Scientist: The target is an FAD-binding FR-type domain-containing protein from the Terrabacteria group: MFQILKKTQFSEKVFEFRVHAPRMARKAHAGQFLMVRIDETGERVPFTFANWNAEEGWIEFIFMVVGKTTECLSQLNEGDYIQDVTGPLGKPTEIEGDSVAVVGGGVGLAIAYPVARMLCEQGKNVYVIMGARTKDLVILHEQFDALPLAGLYVTTDDGTMGEKGVVTLPLARLCETDAIDHAFCVGPVPMMKFSAKTCREHKIPIIASLNPIMVDGTGMCGCCRVEVNGETKFACVDGPDFDASAVDWDDLAHRQASYRTEEAESTTRHKEDCACHRK

The starting minibinder is: GIEELVKKILEIIDKNPDKLEKVLEILKKNGASIYPDPKIAIKLLQRHLDYARDMLDDEQQLISFFNIFFGVNDVEKFLKNVLKDLEKEIS

Colleague: Every structure and outcome here is a computed prediction, with no laboratory measurement behind it.

Scientist: Would ordering I34M give me a better binder than I have now?

Colleague: Yes, a better one is predicted, and it becomes the current lead. The binder's Ile34, in a loop, only grazes the target's Met220. Methionine is more flexible but does the same, so the contacts don't explain the gain.

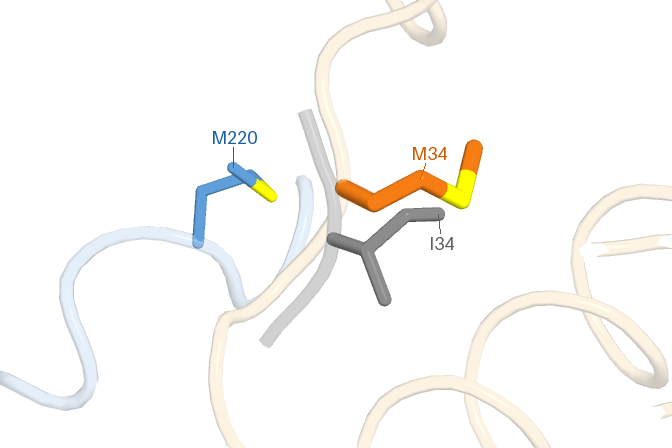
I34M beside the target's Met220, with the old side chain gray, the new one orange and target residues blue. Only one of the repeated predictions is pictured each time, with dashes for its possible hydrogen bonds; the text follows the consensus of the predictions, so the two can differ.

Scientist: If you tried I68N, what would you anticipate for binding?

Colleague: A predicted decline. Ile68, on the binder's fourth helix, rests against the target's Met35, Val36, Arg37, Arg44, Asp84 and Thr86. Asparagine hydrogen-bonds to Thr86 but packs only against Met35 and Arg44. That polar bond probably can't repay the lost hydrophobic coverage.

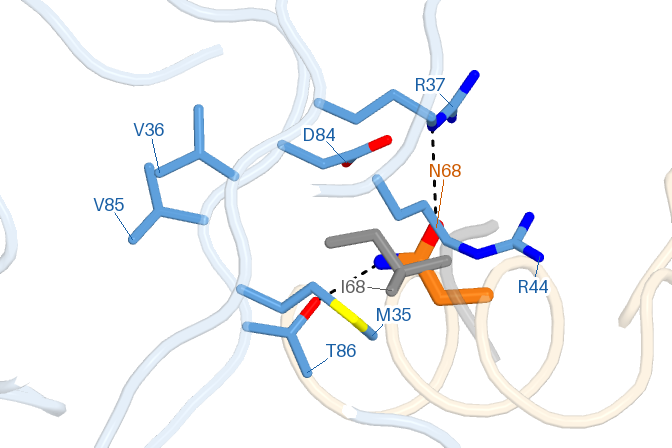
I68N among the target's Met35, Arg37, Arg44, Asp84 and Thr86.

Scientist: Does M34L with F65L weaken binding?

Colleague: Yes, the prediction is weaker. Before and after, binder position 34 just brushes the target's Met220, and position 65, on the fourth helix, its Thr86. Nearby, the binder's His48 loses a hydrogen bond to the target's Thr218 backbone, and its Phe69 leaves Thr86. The harm may be indirect, and neither swap can be singled out.

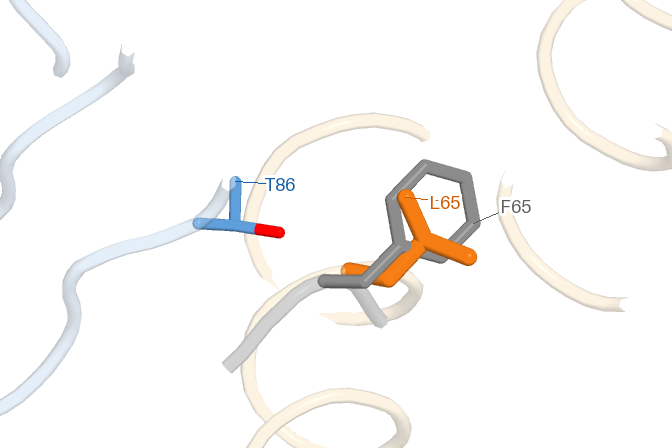
F65L near the target's Thr86.

Scientist: Consider Q61S with S64H. Does that raise, lower or preserve binding?

Colleague: It lowers predicted binding. Both sit on the fourth helix. The binder's Gln61 hydrogen-bonds to the target's Thr86 and the backbone of Val85 and Gly87; the shorter serine loses these and leans on Arg23. Histidine keeps Ser64's hydrogen bond to the target's Asp84 and adds contact with Phe2. Losing the glutamine's reach is a plausible cause, though the swaps come together.

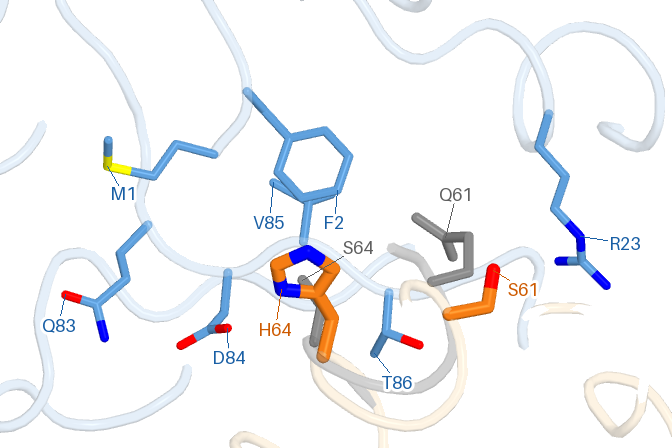
Q61S and S64H with the target's Phe2, Arg23, Asp84, Val85 and Thr86.

Scientist: Would S64F alone give me a better binder?

Colleague: No, a far worse one is expected. Phenylalanine packs against the target's Phe2 and Asp84 but cannot make serine's hydrogen bond to Asp84. The binder's Gln60 also loses its hold on the target's Met1 and Phe2. A bulky, nonpolar ring seems a poor neighbour for that carboxylate.

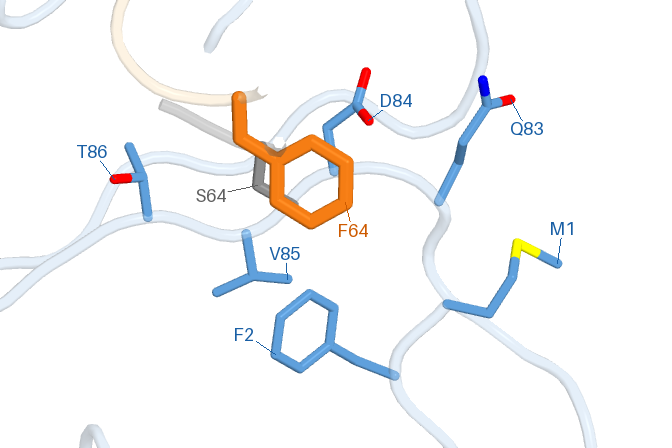
S64F near the target's Met1, Phe2 and Asp84.

Scientist: What would you anticipate from D54Q with Q60Y?

Colleague: A decline in predicted binding. Position 54, on the binder's third helix, keeps its backbone hydrogen bond to the target's Lys27 but gives up a negative charge beside it. On the fourth helix, Gln60 bonds to the target's Met1 backbone and packs against Phe2, while tyrosine hardly reaches either. Either swap could be responsible.

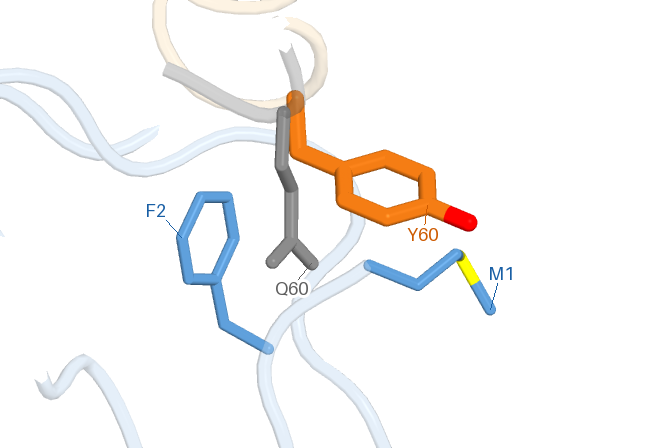
Q60Y beside the target's Met1 and Phe2.

Scientist: Does Q61R with S64A make it a weaker binder?

Colleague: Yes, much weaker in the prediction. Arginine still bonds to the target's Thr86 and Gly87 and touches Met24, but it loses the Val85 bond and brings positive charge close to Lys27. Alanine stays against the target's Asp84 with no hydroxyl to offer it. Repulsion and lost hydrogen bonds may both contribute.

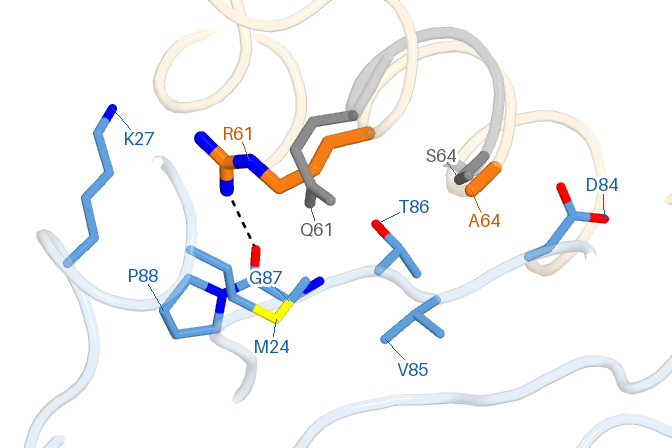
Q61R and S64A with the target's Met24, Lys27, Asp84, Val85, Thr86 and Gly87.

Scientist: Does D57E with I68L raise, lower or preserve binding?

Colleague: It lowers it sharply, as modelled. Asp57, in a binder loop, forms salt bridges with the target's Arg23 and Lys27. Glutamate has the same charge, yet makes only a backbone hydrogen bond to Arg23. Leucine keeps most of Ile68's contacts, apart from the target's Val36. Side-chain length and branching may matter even in such conservative swaps.

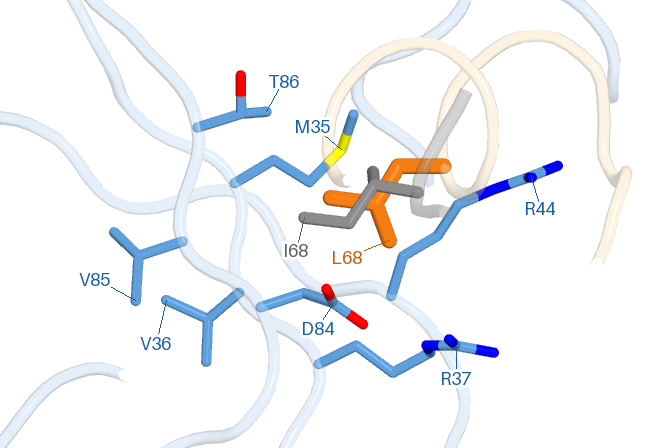
I68L among the target's Met35, Val36, Arg37, Arg44, Asp84 and Thr86.

Scientist: Would pairing I68L with D58N give me a better binder?

Colleague: No, it is predicted to be far worse. The binder's loop residue Asp58 lies against the target's Arg23, which neutral asparagine scarcely meets. Leucine here packs only against the target's Met35 and Arg44. Both leucine designs fall steeply, suggesting that isoleucine's shape fits better, though leucine is never tested alone.

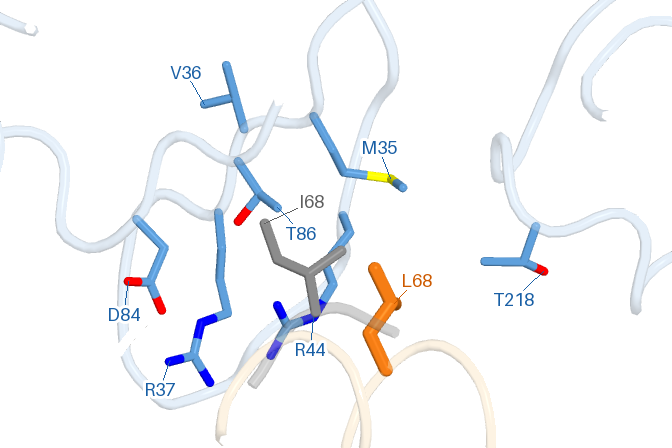
I68L with the target's Met35, Arg37, Arg44, Asp84 and Thr86.

Scientist: What would you anticipate from Y35F with S64D?

Colleague: A large predicted decline. The binder's Tyr35, in a loop, packs against the target's Gly219 and Met220 and hydrogen-bonds to Arg225. Phenylalanine lacks its hydroxyl, and aspartate at 64 would face the target's Asp84, like charge to like. That is only chemical reasoning, because the complex can't be placed reliably enough to read new contacts.

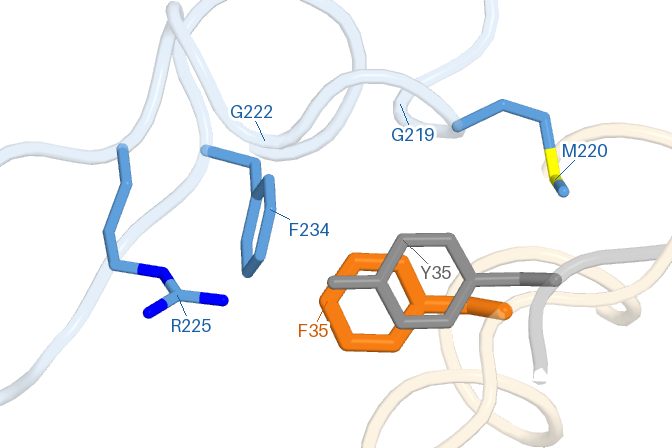
Y35F with the target's Gly219, Met220 and Arg225.

Scientist: Does L44M with F69M weaken binding?

Colleague: No, it is predicted to strengthen it, and this becomes the current lead. On the binder's third helix, Met44 keeps leucine's contacts with the target's Gly219 and Val237 and also reaches Phe234. On the fourth, Met69 keeps the target's Leu89 and Thr218 but drops Met35 and Thr86, while neighbouring Ile68 gains the target's Val85. Flexible hydrophobic chains may settle better here, though the credit can't be divided.

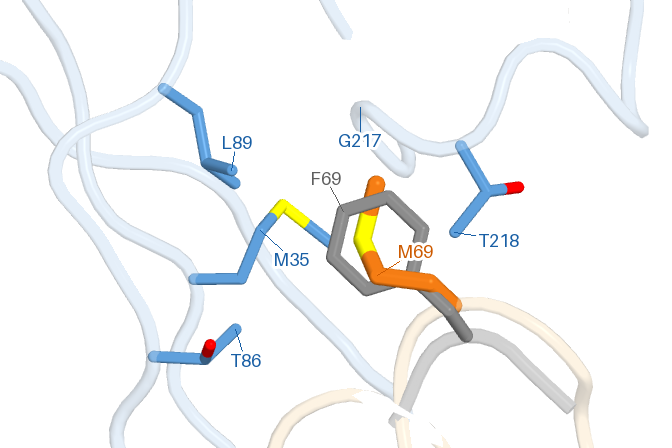
F69M near the target's Met35, Thr86, Leu89 and Thr218.

Scientist: Does I68Q with M69Q raise, lower or preserve binding?

Colleague: It greatly lowers computed binding. The binder's Gln68 hydrogen-bonds to the target's Thr86 but no longer packs against Arg37, Asp84 or Val85. Its Gln69 loses the target's Leu89, and its Ser64 lets go of Asp84. Polar amides appear to be poor substitutes on this hydrophobic patch.

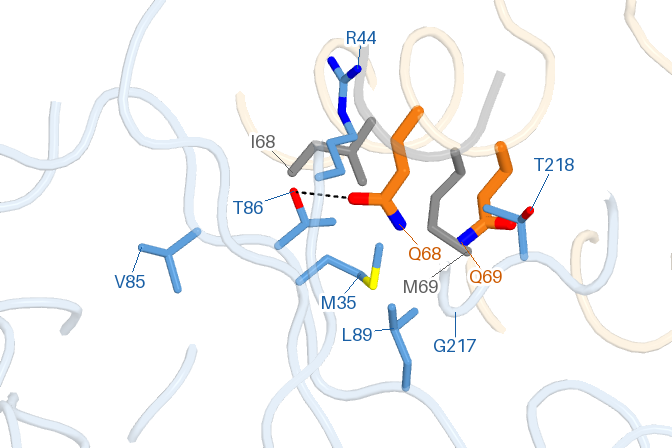
I68Q and M69Q with the target's Met35, Arg44, Val85, Thr86, Leu89 and Thr218.

Scientist: Would R47H with I68S give me a better binder?

Colleague: No, the prediction is far worse. Histidine, on the binder's third helix, touches the target's Val237 as arginine does. Serine bonds to the target's Thr86 but keeps only Arg44 of isoleucine's packing partners. The emptied space is the likelier cause: asparagine, glutamine and serine at 68 all gain that bond, and all appear in poorer designs.

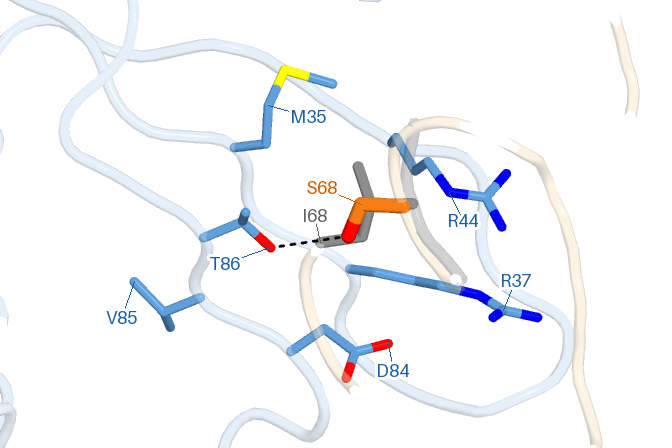
I68S among the target's Met35, Arg37, Arg44, Asp84, Val85 and Thr86.

Scientist: What would you anticipate from N67R with N73E?

Colleague: A predicted improvement, making this the current lead. The binder's Asn67, on the fourth helix, and Asn73, in the following loop, both hydrogen-bond to the target's Arg37. Now Arg67 forms a salt bridge with the target's Asp84, and Glu73 forms one with Arg37. Together they seem to outweigh the like charges nearby, the target's Arg37 for Arg67 and its Glu40 for Glu73.

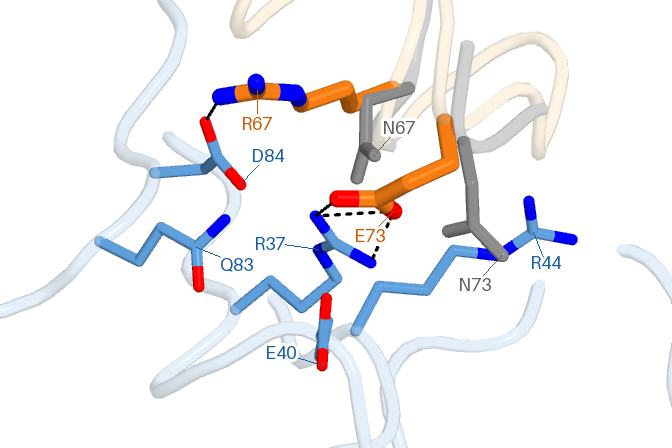
N67R and N73E with the target's Arg37, Glu40 and Asp84.

Scientist: Does Y35N make it a weaker binder?

Colleague: No, predicted binding is about the same, so the current lead stays. Tyrosine packs against the target's Met220 and Phe234 and bonds to Arg225. Asparagine instead hydrogen-bonds to the backbone of Gly219 and Met220, apparently an even trade.

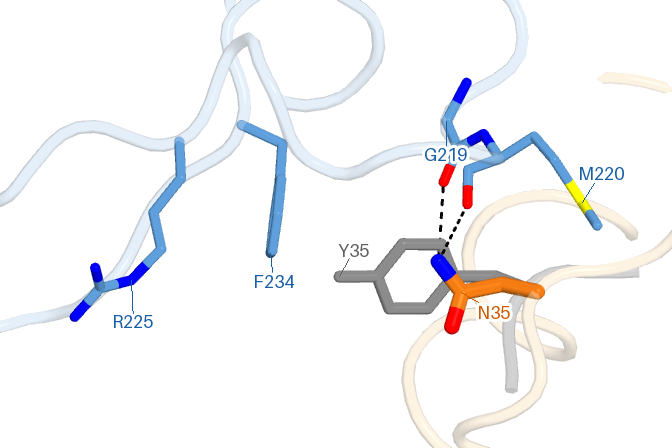
Y35N with the target's Gly219, Met220, Arg225 and Phe234.

Scientist: Which design comes out best across these steps?

Colleague: The one carrying I34M, L44M, F69M, N67R and N73E. Its modelled interface is confident, and it is predicted to bind far better than the start: GIEELVKKILEIIDKNPDKLEKVLEILKKNGASMYPDPKIAIKMLQRHLDYARDMLDDEQQLISFFRIMFGVEDVEKFLKNVLKDLEKEIS

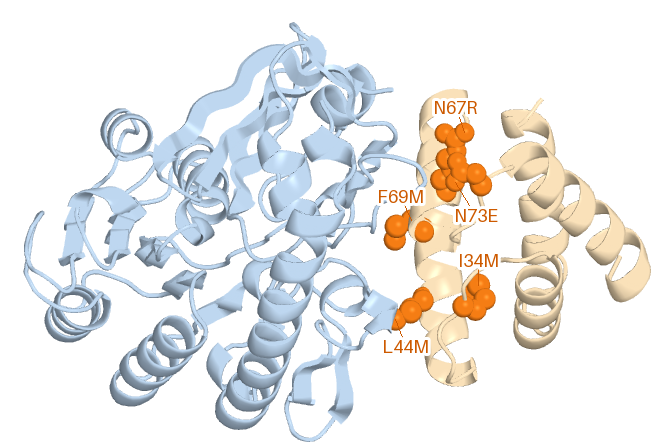
The final complex, with the target pale blue, the binder pale orange and side chains that differ from the start as orange spheres.

Scientist: What does this target want from a binder?

Colleague: The predictions favor isoleucine at binder position 68, covering the target's surface around Met35 and Thr86. They also favor flexible hydrophobic methionines at 44 and 69, against the target's Phe234, Val237 and Leu89, and at 34 for unclear reasons.

Around that core, they favor a small hydrogen-bond donor at 64 for the target's Asp84, and glutamine at 61 to reach the backbone of its Val85. Charges do best when complementary: the binder's Arg67 and Glu73 facing the target's Asp84 and Arg37, and aspartates at 54, 57 and 58 facing its Arg23 and Lys27. Binder position 35 accepts tyrosine or asparagine.

They argue against polar residues or leucine at 68, a bulky nonpolar ring or an acid at 64, and positive charge at 61. Much of this rests on paired swaps, so the clearest evidence is for keeping the binder's Ile68 and Ser64.